A tryptophan on one of the target's helices, with several phenylalanines nearby, marked the site examined here. The target was the TIR-like domain of Thoeris protein ThsB from Lactobacillaceae, and its partner was an 87-residue minibinder. Nothing here was measured: every structure and every outcome is a prediction.

Target sequence: MSDLFISYQSADPLAQSFQVQLHEWAAQNWAFPTVSFHEQVPPVKFQGRGAAAIRRQLRREIRQTHQLLVVVSRETWQSEWTDWEIATARQEDKRLLAARMDSTNISPLGLVDAQAVWIDPFDPAVLIQGGI

Starting binder: DEDEEEKKEKIELAILILQIQVVMYQMARNQAKYREAEKNGEDVSGYPMGDGYGLHEEMKDMTPEELEEMIEYLKEFIEALQALLAQ

The binder's first helix lay across the target's Phe18, Trp25, Phe32 and Ile119, while a binder loop, including positions 49 to 59, reached Arg100 to Ser103, Pro121 and Phe122. Each variant was built on the reference, the best design up to then, and compared with it. Swaps were always in the binder; three-letter names denote target residues unless marked otherwise.

The first variant, with isoleucine 11 and valine 23 to methionine and methionine 59 to leucine, was predicted to associate less readily than the reference. The valine had sat on the first helix against Phe18, Gln21, Leu22 and Trp25, and methionine lost Phe18, perhaps fitting less snugly. Position 11 also let go of Ile132, while leucine in the loop kept Pro121 and Phe122.

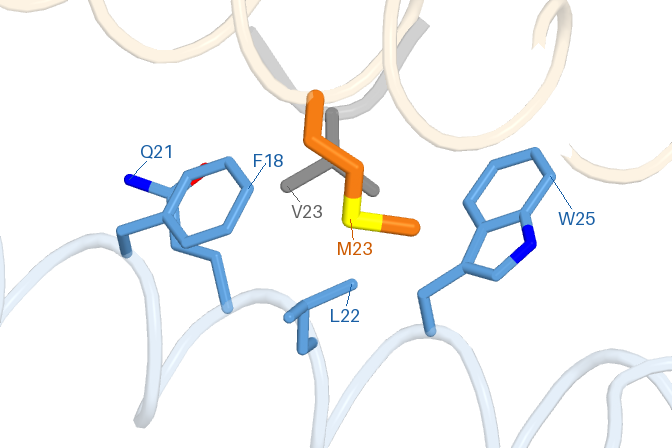
Valine 23 to methionine beside Phe18, Gln21, Leu22 and Trp25, with the old side chain gray, the new one orange and target residues blue. Only one of the repeated predictions is pictured each time, with dashes for its possible hydrogen bonds; the discussion ignores those that don't recur across predictions.

Carrying leucine 16 to phenylalanine, methionine 27 to histidine and lysine 75 to arginine, the binder was greatly impaired in predicted binding. The new phenylalanine added Leu4, Gln67 and Leu97, but histidine gave up Leu14 and Phe18 while forming hydrogen bonds to Ser17 and Gln21. Arginine, on the second helix, only grazed Trp25. Polar bonds may have been poor compensation for nonpolar packing.

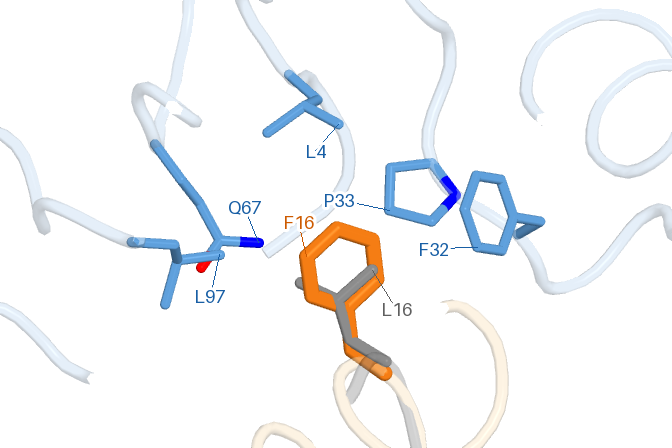
Leucine 16 to phenylalanine among Leu4, Phe32, Pro33, Gln67 and Leu97.

With tyrosine 53 to isoleucine, leucine 55 to tryptophan and phenylalanine 77 to glutamine, the model suggested binding much as before. Tryptophan spread over Asp102, Ser103 and Asp120 to Phe122, and position 53 moved from Leu14 to Met101. However, binder His56 lost its hydrogen bond to the Arg100 backbone, and position 77 left Gln129. Gains and losses may have cancelled, and the reference stood.

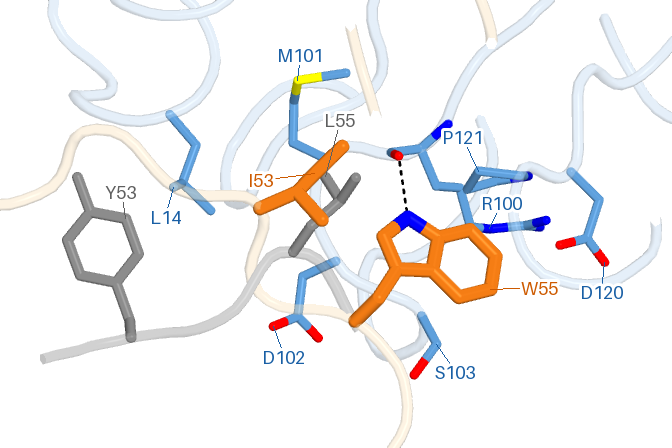
Leucine 55 to tryptophan and tyrosine 53 to isoleucine near Leu14, Met101 and Pro121, with the old binder laid onto the new pose.

After valine 22 to arginine, methionine 24 to lysine and tyrosine 53 to phenylalanine, predicted binding fell steeply. Lysine made a salt bridge with Asp120 but lost the methionine's contact with Pro121, as did neighbouring binder Tyr25. Arginine scarcely reached Trp25, and position 53 left Leu14. Charged groups probably sat poorly on this largely nonpolar face of the helix.

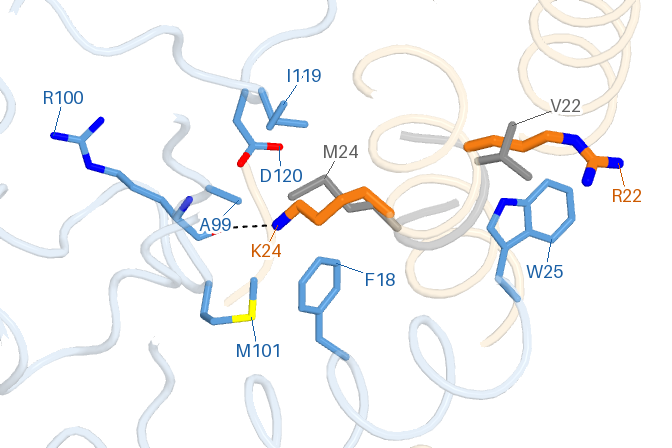
Methionine 24 to lysine and valine 22 to arginine, with Phe18, Trp25, Arg100 and Asp120.

Changing lysine 10 and methionine 27 to tyrosine and phenylalanine 77 to histidine strongly destabilized the modelled complex. The pose shifted, and position 27 left Leu14, Ser17 and Phe18 for Leu109 and Asp113, suggesting that the ring did not fit the methionine's place. Neither of the other new residues held a steady contact.

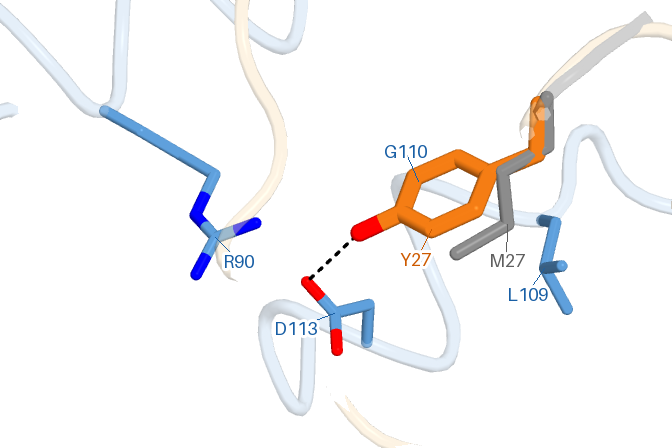
Methionine 27 to tyrosine near Leu109 and Asp113, with the old binder laid onto the new pose.

The outcome of isoleucine 20 to arginine, methionine 49 to tyrosine and leucine 55 to methionine was a large predicted loss of binding. The complex could not be modelled reliably, so new contacts were unknown. Isoleucine had nestled among Phe18, Phe32 and Ile119, making a buried charge the likeliest culprit, although the loop swaps could have contributed.

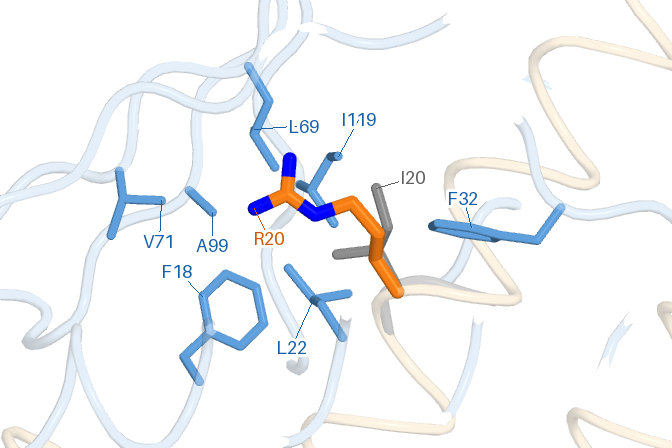
Isoleucine 20 to arginine among Phe18, Phe32 and Ile119, with the variant laid onto the earlier pose.

The variant with glutamine 19 to tryptophan, methionine 27 to isoleucine and glutamate 58 to valine was expected to associate less readily. Tryptophan added Ala31 and Pro33 but forfeited the glutamine's hydrogen bond to Trp25, and the shorter isoleucine missed Leu14. Valine kept Phe122. Binder Val23 lost Trp25 and binder Met24 lost Phe18, hinting at a less well seated helix.

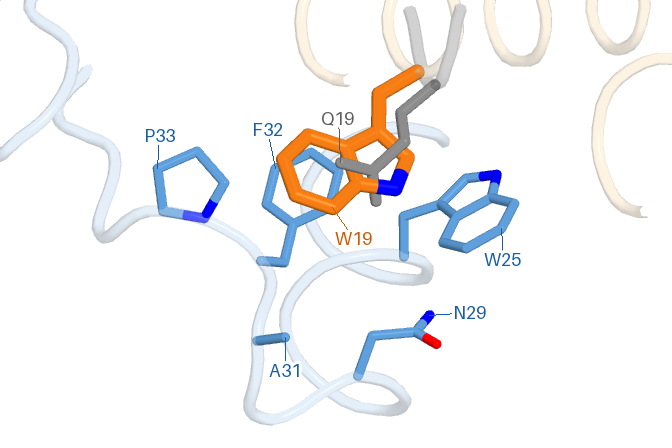
Glutamine 19 to tryptophan beside Trp25, Ala31, Phe32 and Pro33.

Carrying methionine 49 to histidine, tyrosine 53 to phenylalanine and phenylalanine 77 to lysine, the binder was essentially unchanged in predicted binding. Their respective contacts with Ser17, Leu14 and Gln129 all lapsed, which suggested that these had contributed little. The swaps were not kept.

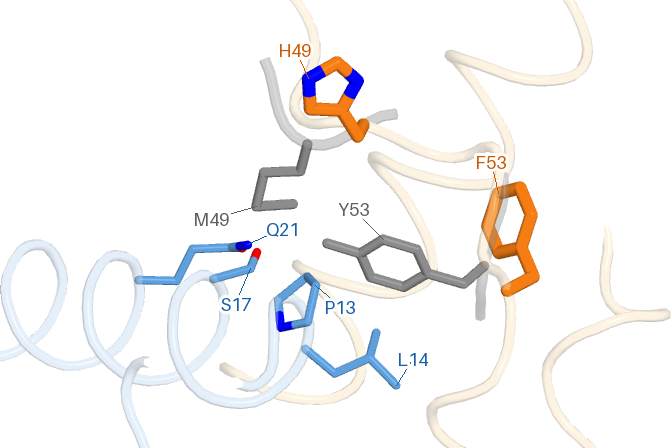
Tyrosine 53 to phenylalanine and methionine 49 to histidine near Pro13, Leu14 and Ser17.

With leucine 16 to tyrosine, methionine 24 to valine and histidine 56 to tyrosine, the binder was predicted to bind less avidly. The ring at 16 reached the same partners as phenylalanine had, while the smaller valine lost Phe18. Tyrosine at 56 hydrogen-bonded to the Arg100 and Ile119 backbones but left Asp102 and Ser103. The lost packing may have outweighed these additions.

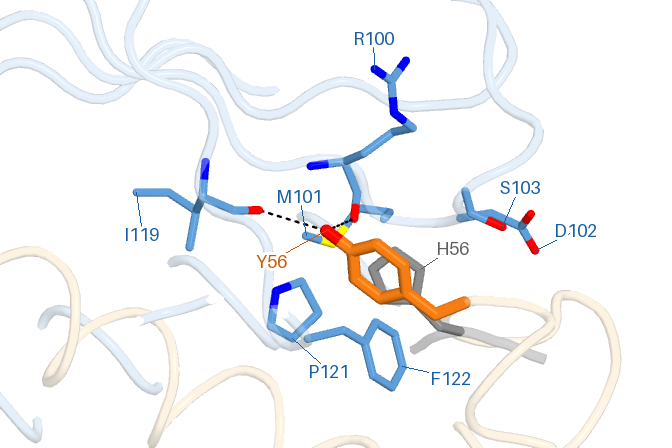
Histidine 56 to tyrosine with Arg100, Ile119, Pro121 and Phe122.

When leucine 13 and valine 23 went to tyrosine and glutamine 21 to arginine, computed binding dropped sharply. No trustworthy pose emerged. The leucine had rested on Arg95, and the glutamine had touched Ile119 and hydrogen-bonded to the Asp120 backbone. Larger side chains at all these helix positions plausibly crowded the interface.

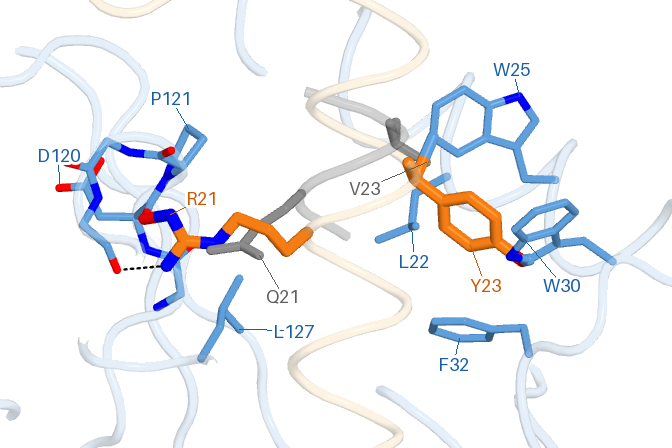
Glutamine 21 to arginine and valine 23 to tyrosine near Leu22, Trp25, Ile119 and Asp120.

Swapping methionine 24 to arginine and both tyrosine 53 and histidine 56 to glutamine greatly destabilized the predicted complex. Like lysine earlier, arginine bonded to the Arg100 backbone but lost Pro121. Neither glutamine held the target steadily, and binder Leu55 left Met101, so a loosened loop probably shared the blame.

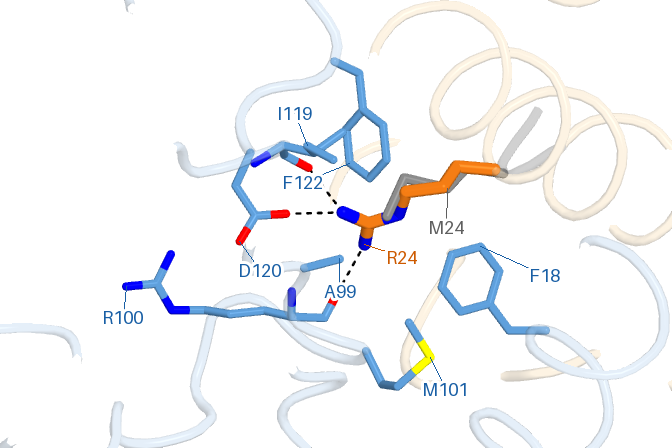
Methionine 24 to arginine with Phe18, Arg100 and Asp120.

Isoleucine 20 to threonine, tyrosine 53 to valine and leucine 55 to histidine brought a large loss of modelled binding. Threonine kept Phe18 and Ile119 but not Phe32, and its hydroxyl was probably ill suited to such nonpolar neighbours. Valine only brushed Met101, while position 55 traded that residue for hydrogen bonds from its backbone to Asp102 and Ser103.

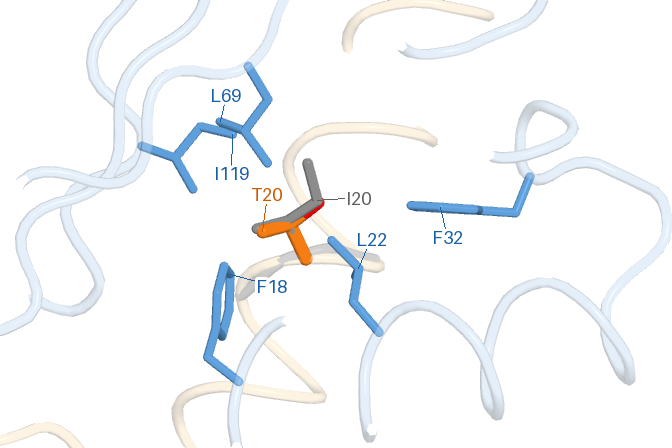
Isoleucine 20 to threonine among Phe18, Phe32 and Ile119.

The variant with valine 23 to glutamine, glycine 54 to methionine and phenylalanine 77 to histidine was predicted to associate far less readily. Its placement was too uncertain to assign contacts. As with methionine and tyrosine at 23, a side chain larger than valine may have lacked room, though adding bulk at the loop glycine could also have mattered.

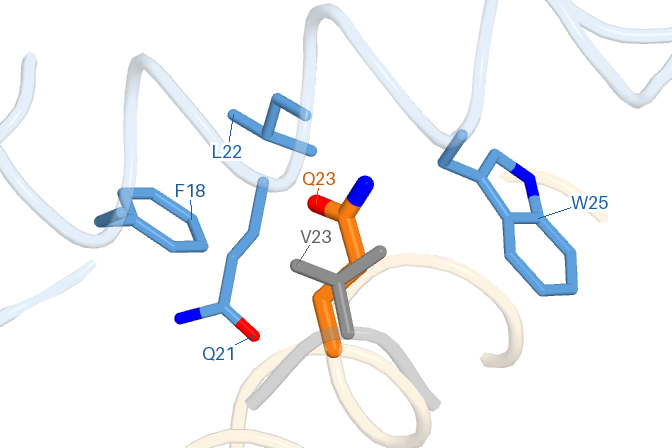
Valine 23 to glutamine beside Phe18, Leu22 and Trp25, with the variant laid onto the earlier pose.

Carrying lysine 10 to tyrosine, isoleucine 17 to valine and glycine 52 to valine, the binder was improved in predicted binding, and it became the reference. Tyrosine rested on Gly130, whereas lysine had only skimmed Gly131 and Ile132. Valine at 17 kept Ile119 and exchanged Ile128 for Leu127; position 52 still had no steady partner. These modest changes did not clearly explain the gain.

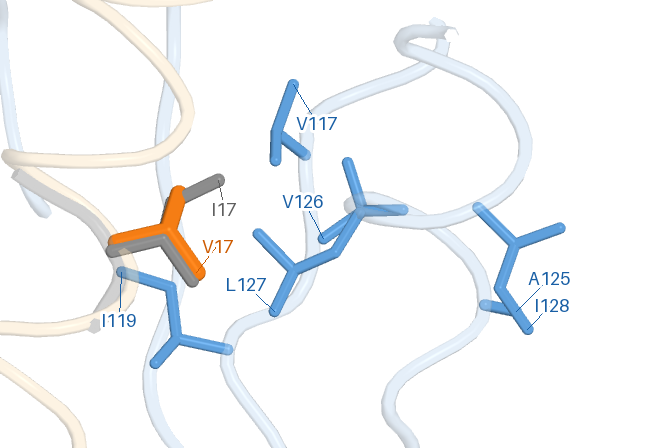
Isoleucine 17 to valine near Ile119, Leu127 and Ile128.

With glutamine 26 to leucine, methionine 49 to phenylalanine and leucine 55 to glycine, the binder was expected to bind more avidly, and all three swaps were carried forward. Leucine settled against Gln21 and Trp25, which glutamine had hardly reached. Phenylalanine covered Pro13, Gln16, Ser17 and Val20, where methionine had only brushed Pro13. Glycine's backbone hydrogen-bonded to Asp102 and Ser103, and binder Met27 took up Met101. Broader packing and a closer loop may both have helped.

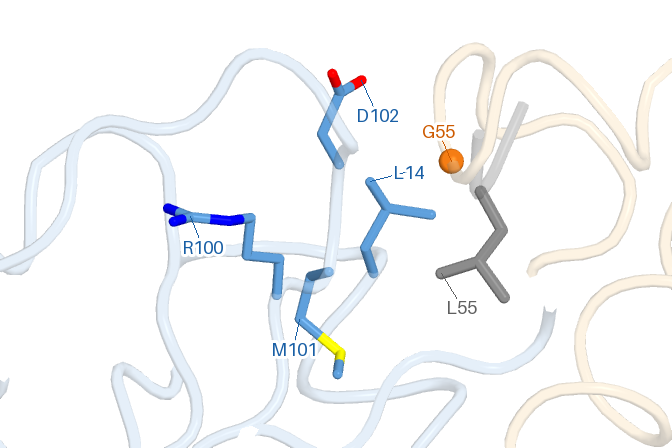
Leucine 55 to glycine near Leu14, Met101 and Asp102.

After leucine 26 to phenylalanine, methionine 27 to isoleucine and phenylalanine 49 to methionine, predicted binding went far down. Position 26 lost Gln21, position 49 lost Pro13 and Val20, and isoleucine kept only Ser17 and Phe18. It apparently lacked the methionine's reach to Leu14, Gln21 and Met101.

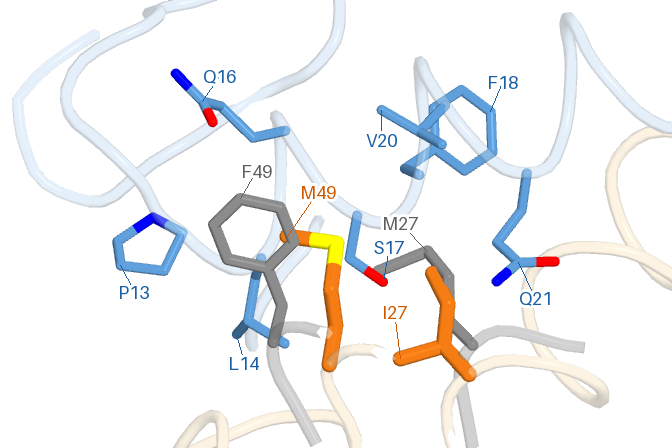
Methionine 27 to isoleucine and phenylalanine 49 to methionine along the target helix from Pro13 to Gln21.

Alanine 14 to isoleucine, methionine 27 to valine and histidine 56 to asparagine together severely destabilized the computed complex. The binder adopted another pose, with valine just grazing Leu109 and neither isoleucine nor asparagine holding a steady contact. Losing both the methionine's packing and the histidine's bond to Arg100 may have unseated it.

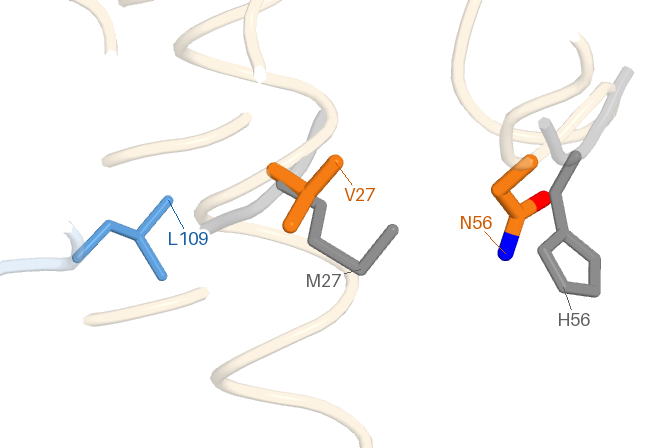
Methionine 27 to valine and histidine 56 to asparagine, with Leu109 drawn and the old binder laid onto the new pose.

The best design carried binder residues Tyr10, Val17, Leu26, Phe49, Val52 and Gly55. Its predicted binding was far better than the starting design's, and its interface was modelled with confidence.

Final binder: DEDEEEKKEYIELAILVLQIQVVMYLMARNQAKYREAEKNGEDVSGYPFGDVYGGHEEMKDMTPEELEEMIEYLKEFIEALQALLAQ

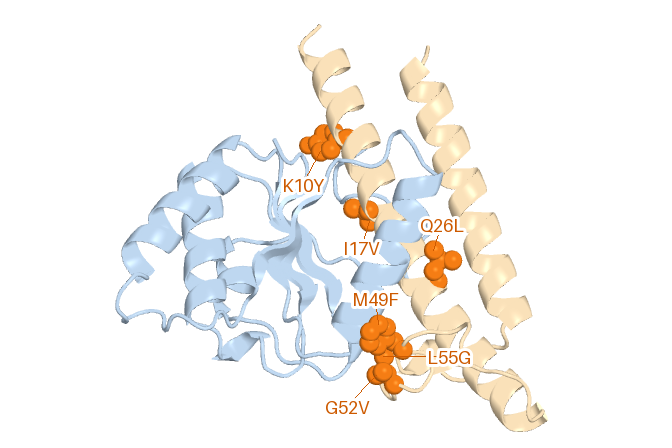
The whole final complex, with the target pale blue, the binder pale orange and side chains that differ from the start as orange spheres.

Although swaps always came in groups, the predictions favored a consistent core on the binder's first helix: isoleucine at 20 among Phe18, Phe32 and Ile119, compact valine at 23 against Leu22 and Trp25, and flexible methionines at 24 by Pro121 and at 27 by Leu14 and Phe18. Glutamines at 19 and 21 supplied hydrogen bonds to Trp25 and the Asp120 backbone, and leucine at 26 extended the packing on Trp25. In the loop, they favored phenylalanine at 49 against the target helix, glycine at 55 beside Asp102 and Ser103, and histidine at 56 bonded to the Arg100 backbone, while 53 and 77 looked tolerant. They disfavored charged or polar replacements in the core, larger side chains at 23, and branched or aromatic ones at 27, even when a new hydrogen bond or salt bridge appeared.